# Nanobody changes against a Nitrosocosmicus glyoxalase-like domain protein

The nanobody covers a mixed surface of a glyoxalase-like domain protein from Nitrosocosmicus, where strands bearing aromatic and aliphatic side chains meet polar, charged loops. All structures and effects on binding described here are computed, and none has been measured.

Target: MSNNSLNTINYFELPSDNIEQLKGFYSSIFNWEFEKGNDTSDYWYVENAGIKGAILKRRNAEQKPTMYVEVNSLDECVGKAKTAGAEIVLDKQQVSEGYFAILKDPQQNIIGVWEPKS

Starting nanobody: QVQLAETGGGLVQPGGARTLSCAASESIASAIILGWYRQAPGKPRELVAEIWGADTPIYGDSLKGRFTISRDNAANTVNLQMNNLAPEDTALYYCNAFFILDDERYDYWGQGTQVTVSS

The two are predicted to dock like this:
């Protein structure tokens, strides 16, 4: 069965200065359930928010909620993005479930894109 | 298990300059983010500068132009050049390296080096 529509938001990240407080907030109003990643990072996954996401330790005061768009071809997407005025913040990176990149759109928003492994 | 060691801190006069260096115990070539952050007493840690991927720098607000981050993969160092320092720049400066390996996020921090700008 098709898992996600092409070119749709499929993951999100919410930064926090107080992880326990923010987990408590979303558990209280939305019944979100969190699972911790590894011990070297303060990164907490949520699976029942409609799409997969995470709450993470804020790296800096400017960090905002970030979304990731699933694409069919990361190479094609990055090429199109450059032509359309994007800045490539992080070029293609391989992870076990696929590939991702980080872009900055023409209004300086950070956008993640990822291509699942076929 | 990546060890990060900051050097170059100390006392500096207002208007002065300083270069901080961060030596890594292992290769930083594959780091997703290399960064410098600072924390003054009673304040949250704030971004000074980051390099994303090979060479994309991002600076904290109002620090661009005064501060420059760079990396030297051969020397395995991340450097921060600070110019026109003011008392507001007094803080403990931390080096950071962030990796994604086997779908896990690894976030390594140094112990910090103090920069004190006389008032």
């Amino acid at each position: 069965m098709s898992n996600n529509s092409l070119n749709t938001i499929n993951y999100f990240e919410l930064p926090s200065d107080n992880i326990e407080q923010l987990k408590g907030f979303y558990s209280s109003i939305f019944n979100w359930e969190f699972e911790k990643g590894n011990d070297t990072s303060d990164y907490w996954y949520v699976e029942n928010a409609g799409i997969k996401g995470a709450i993470l330790k804020r790296r800096n005061a400017e960090q905002k909620p970030t979304m990731y768009v699933e694409v069919n071809s990361l190479d094609e997407c990055v090429g199109k993005a450059k032509t359309a005025g994007a800045e490539i913040v992080l070029d293609k990176q391989q992870v076990s479930e696929g590939y991702f990149a980080i872009l900055k759109d023409p209004q300086q928003n950070i956008i993640g894109v990822w291509e699942p492994k076929s | 298990q990546v060890q990060l060691a900051e050097t170059g801190g100390g006392l500096v006069q207002p208007g002065g300059a300083r270069t901080l260096s961060c030596a890594a115990s292992e290769s930083i070539a594959s780091a997703i983010i290399l960064g410098w952050y600072r924390q003054a007493p009673g304040k949250p840690r704030e971004l000074v500068a980051e390099i994303w991927g090979a060479d994309t720098p991002i600076y904290g607000d109002s620090l661009k132009g005064r501060f420059t981050i760079s990396r030297d993969n051969a020397a395995n160092t991340v450097n921060l050049q600070m110019n026109n320092l003011a008392p507001e720049d007094t803080a403990l400066y931390y080096c950071n390296a962030f990796f994604i390996l086997d779908d896990e996020r690894y976030d390594y921090w140094g112990q910090g080096t103090q920069v004190t700008v006389s008032s």

Numbering is sequential along each chain rather than by an antibody scheme. Target residues are marked as such, and all others are the binder's. Each trial modifies the current lead, initially the starting nanobody, and is compared with it.

## 1. D103S/Y106N

D103S/Y106N, in CDR3, is predicted to impair binding severely. In the current lead, D103 hydrogen-bonds to target S96 and Y106 rests against target T40. Both replacements are smaller and may lose that support, but the variant cannot be placed reliably, so its contacts are unknown.

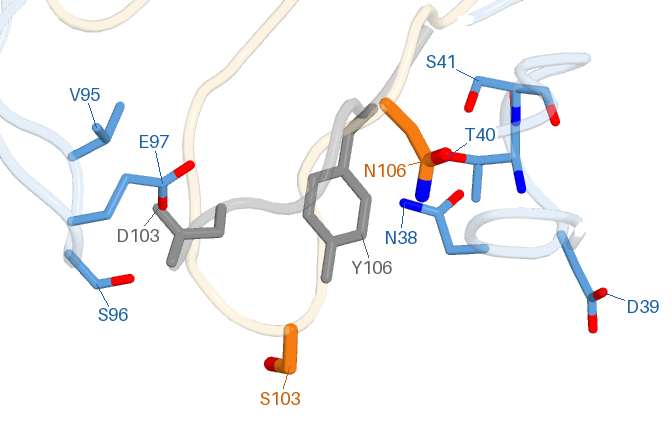
D103S/Y106N overlaid on the earlier pose near target T40 and S96, with old side chains gray, new ones orange and target residues blue. Each close-up shows one of several predicted models, with close polar atoms joined by dashes; the text counts only contacts that most of the models share.

## 2. F98L/D103G/E104L

F98L/D103G/E104L is predicted to be neutral, and the current lead stays. Glycine gives up the bonds to target S96, but its backbone bonds to target E97, whose negative charge lay close to the aspartate. Relief of that repulsion may offset the loss. Positions 98 and 104 only graze the target, before and after.

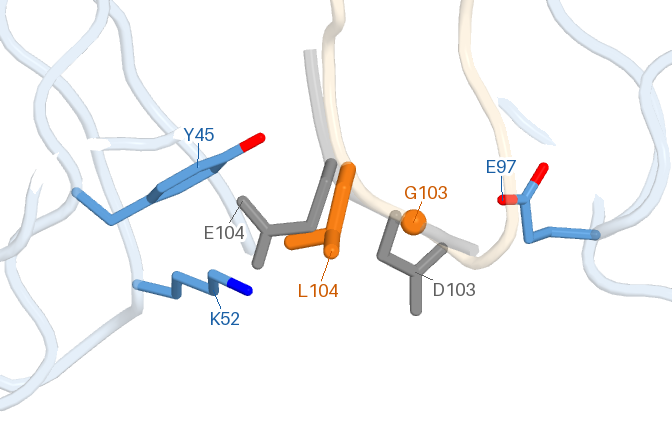
D103G/E104L near target Y45, K52 and E97, with the old binder overlaid on the new pose.

## 3. E50D/D103F/E104P

By the model, E50D/D103F/E104P is far less likely to bind. No dependable pose emerges. Shortening E50 in CDR2 could break its salt bridge with target R59, phenylalanine cannot reproduce the side-chain bonds to target S96, and proline constrains CDR3.

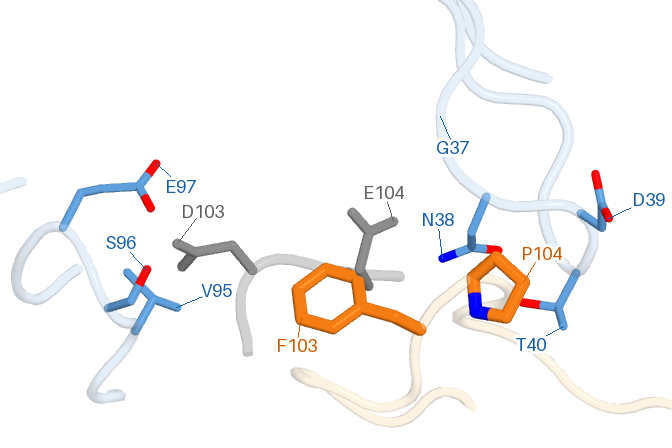
D103F/E104P overlaid on the earlier pose near target N38, S96 and E97.

## 4. G53F/D103S

G53F/D103S is expected to hurt greatly. G53 in CDR2 lies at the edge of target V89 and L90, where a ring may not fit, while serine again replaces the partner of target S96. The pose is too uncertain to reveal a cause.

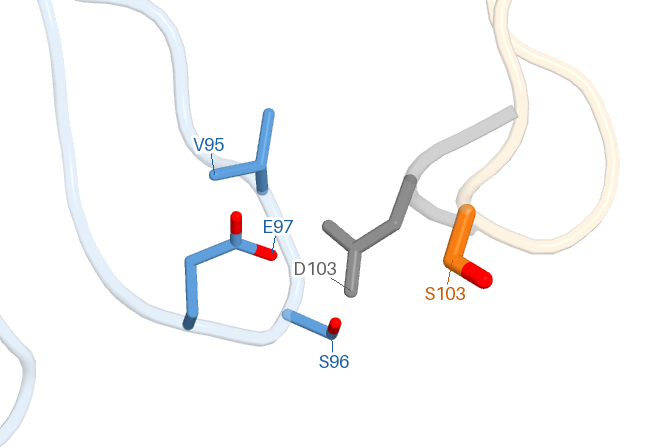
D103S overlaid on the earlier pose beside target V95, S96 and E97.

## 5. P57I/L101V/E104D

P57I/L101V/E104D is predicted to be beneficial and becomes the current lead. The shorter acid at 104 settles against target N38, which glutamate only brushed. Positions 57 and 101 make no lasting contact in either form, and E50 loses its salt bridge with target R59, so the contacts explain the gain only partly.

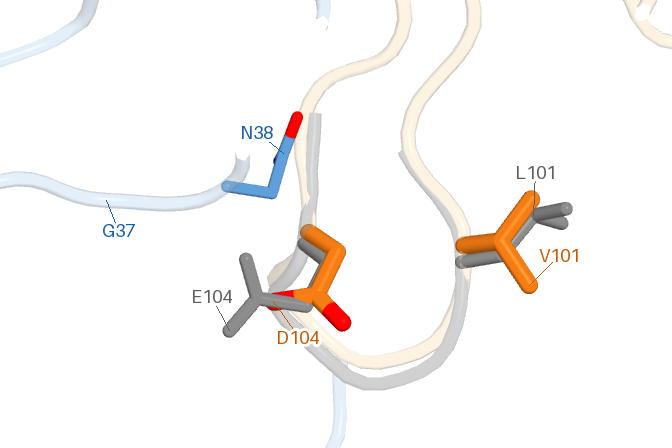
E104D and L101V, shown with target G37 and N38.

## 6. G53A/D103K

G53A/D103K is predicted to be strongly deleterious. Lysine lies against target E97, an apparently suitable charge pairing, but forms no salt bridge and forfeits the bonds to target S96. Alanine loses glycine's faint contact with target L90, and nearby T56 no longer nestles against target V89. Either change could be responsible.

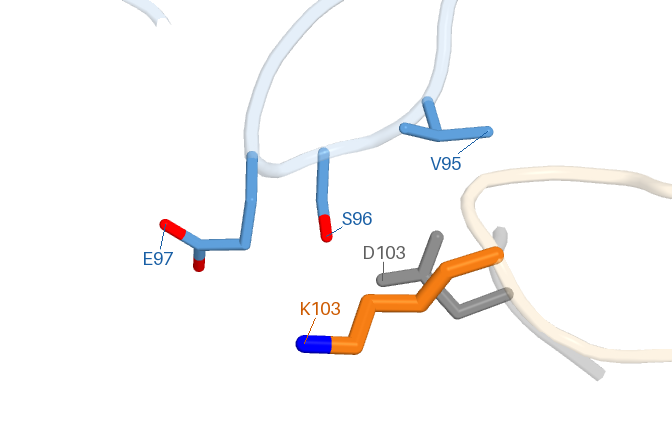
D103K beside target V95, S96 and E97.

## 7. I58L/I100L

I58L/I100L is predicted to improve binding, and both changes are carried forward. In CDR3, isoleucine 100 met only target F100, whereas leucine, branching farther from the backbone, also reaches target V95. Position 58 in CDR2 loses its marginal contacts. The pose shifts, bringing I32 against target F100 too. Fuller coverage of this hydrophobic patch is a plausible explanation.

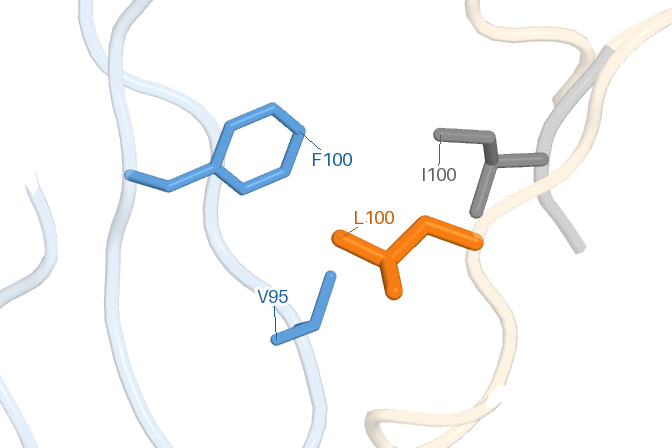
I100L with target V95 and F100.

## 8. Y106H/D107Y

Y106H/D107Y is expected to hurt substantially. In CDR3, D107 forms a salt bridge with target R59 and backbone bonds to target S41 and D42; tyrosine merely leans on target S41. Histidine bonds to target T40 but surrenders Y106's contacts with target G37, N38 and S41. The grip on this polar loop appears to loosen.

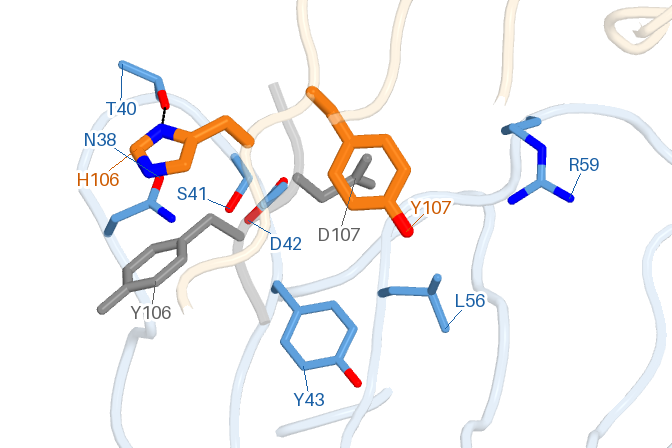
Y106H/D107Y among target T40, S41, D42 and R59.

## 9. F98L/Y106G

F98L/Y106G makes binding much less likely, by the model. F98 now sits against target Y43 and R59, and leucine retains only a trace of the latter contact. Glycine strips away the ring lying along target G37, N38 and S41. F98L was tolerated in trial 2, but in a pose where that residue contributed little contact.

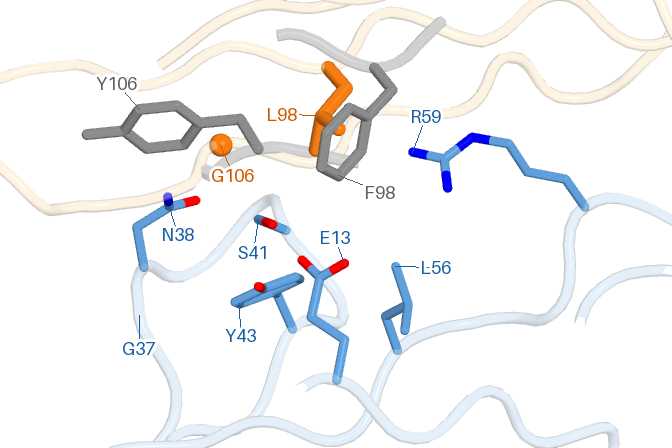
F98L/Y106G near target N38, S41, Y43 and R59.

## 10. R105Y/Y108I

A large impairment is predicted for R105Y/Y108I, in CDR3. R105 reaches target Y11 and Y43 and pairs with target E13, a setting suited to a long, positive side chain. Tyrosine makes only a backbone bond to target T40. Isoleucine loses Y108's hydrogen bond to target N38 and its contacts with target T40 and S41.

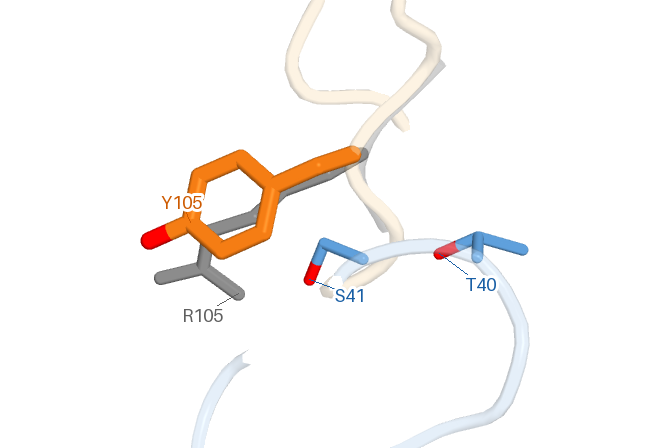
R105Y near target T40 and S41, with the old binder overlaid on the new pose.

## 11. I33L/Y108W

I33L/Y108W is expected to help and becomes the current lead. Leucine in CDR1 lies against target R59, which isoleucine scarcely reached. Tryptophan keeps an aromatic hydrogen-bond donor at 108, with target T40 replacing target N38 as the bonding partner. R105 also gains contacts, though Y106 loses some, and neither change can be credited alone.

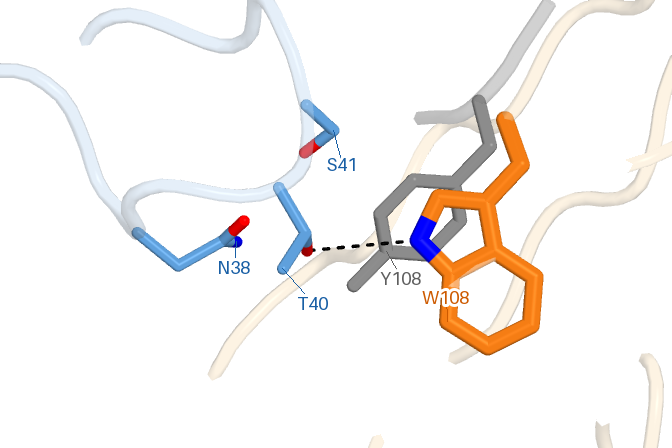
Y108W beside target N38, T40 and S41.

## 12. G53P/L100P

G53P/L100P is predicted to be highly deleterious. The complex has no trustworthy pose. Proline probably cannot match leucine's reach to target V95 and F100, and replacing flexible G53 with a rigid residue may distort CDR2.

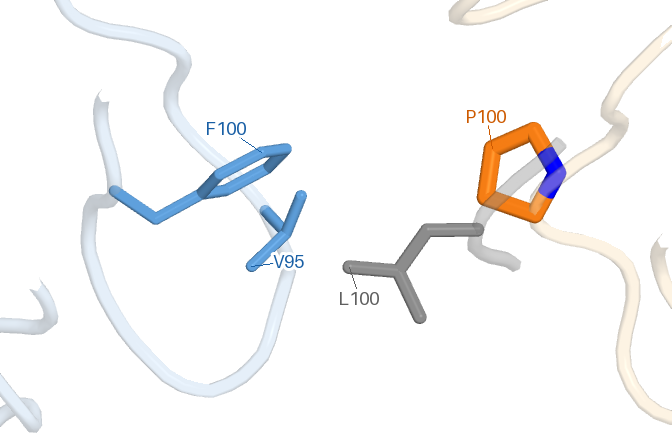
L100P overlaid on the earlier pose near target V95 and F100.

## 13. L100F/D107Q

L100F/D107Q is predicted to impair binding. Phenylalanine keeps the hydrophobic contacts and adds target W114, while glutamine adds bonds to the backbone of target D42 and K57. However, N96 loses its bond to target R59, and R105 loses contacts with target N38 and Y45. The local gains may come at the expense of the rest of CDR3.

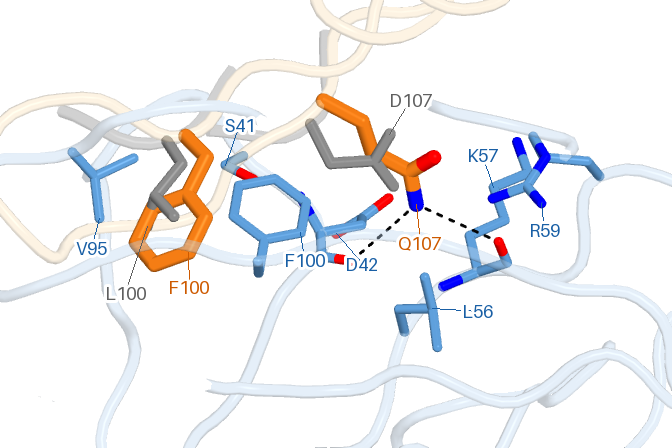
L100F/D107Q with target D42, K57, V95 and F100.

## 14. F98H/R105K

F98H/R105K is less likely to bind, by the model. Histidine preserves the contact with target Y43. Lysine, however, leaves target Y11, Y43 and Y45 and only skims target N38 and S41. Positive charge alone seems insufficient, perhaps because arginine's flat guanidinium group suits aromatic neighbors.

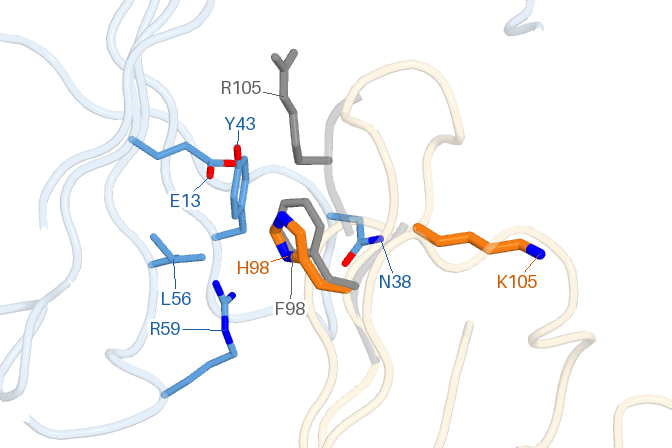
F98H/R105K near target N38 and Y43, with the old binder overlaid on the new pose.

## 15. N96Q/D103K

N96Q/D103K is expected to hurt considerably. The longer amide at 96, in CDR3, still touches target R59 but no longer hydrogen-bonds to it. Lysine stays against target E97 and adds a backbone bond, again without a salt bridge. The lost bond may matter, although the contacts hardly explain so large an effect.

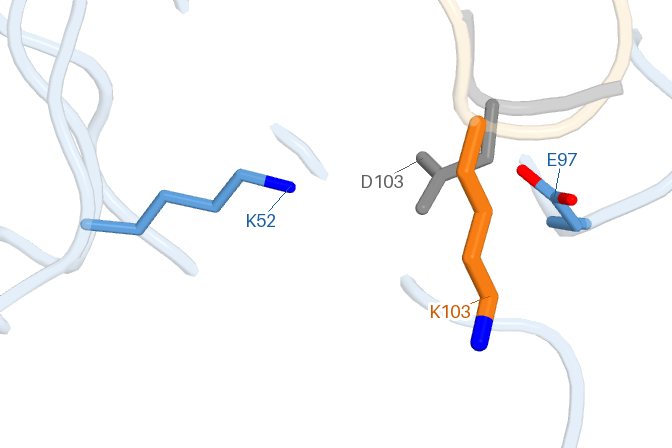
D103K beside target K52 and E97.

## 16. I32V/N96A

I32V/N96A is predicted to be deleterious. Valine in CDR1 falls short of target F100 and only grazes target L90, while alanine cannot bond to target R59. F98 also leaves target Y43. Trimming both side chains appears to weaken two separate parts of the interface.

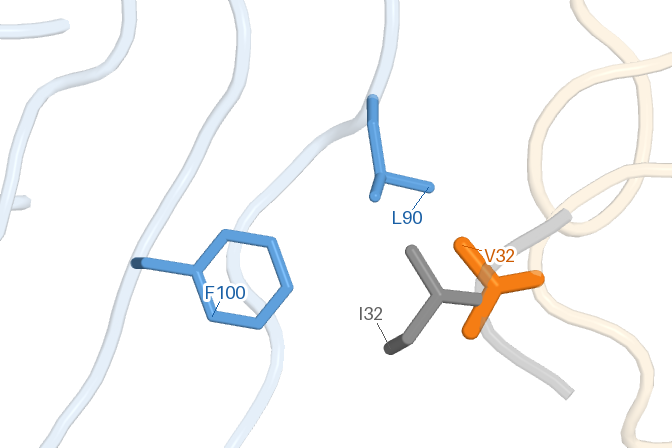
I32V with target L90 and F100.

## What the predictions favor

The best design is that of trial 11, carrying I33L/P57I/I58L/I100L/L101V/E104D/Y108W. It has a confidently modelled interface and is predicted to be far more likely to bind than the starting nanobody.

Final nanobody: QVQLAETGGGLVQPGGARTLSCAASESIASAILLGWYRQAPGKPRELVAEIWGADTILYGDSLKGRFTISRDNAANTVNLQMNNLAPEDTALYYCNAFFLVDDDRYDWWGQGTQVTVSS

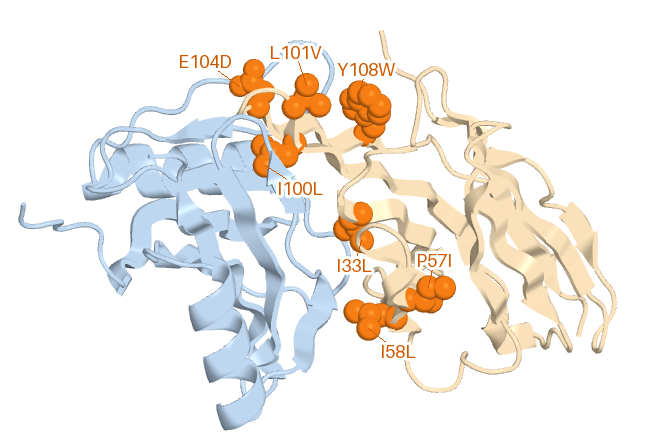
The final complex, with the target pale blue, the binder pale orange and side chains that differ from the start as orange spheres.

Because changes came in groups, preferences at single positions remain inferences. On the hydrophobic strands, the predictions favor leucine at 100 and isoleucine at 32 around target V95 and F100, with W52 and T56 against target V89. The target's Y11, Y43 and Y45 suit arginine at 105, supported by phenylalanine at 98. The target loop from N38 to S41 suits aromatics at 106 and 108, with the backbone of D107 bonding alongside. Target R59 is best served by a short hydrogen-bonding amide at 96, surrounded by L33, Y37 and W109.

The predictions argue against replacing R105, N96 or G53, shrinking the aromatics at 106 and 108, and putting proline at 100 or lysine at 103. Added contacts seem worthwhile only when the rest of CDR3 keeps its hold.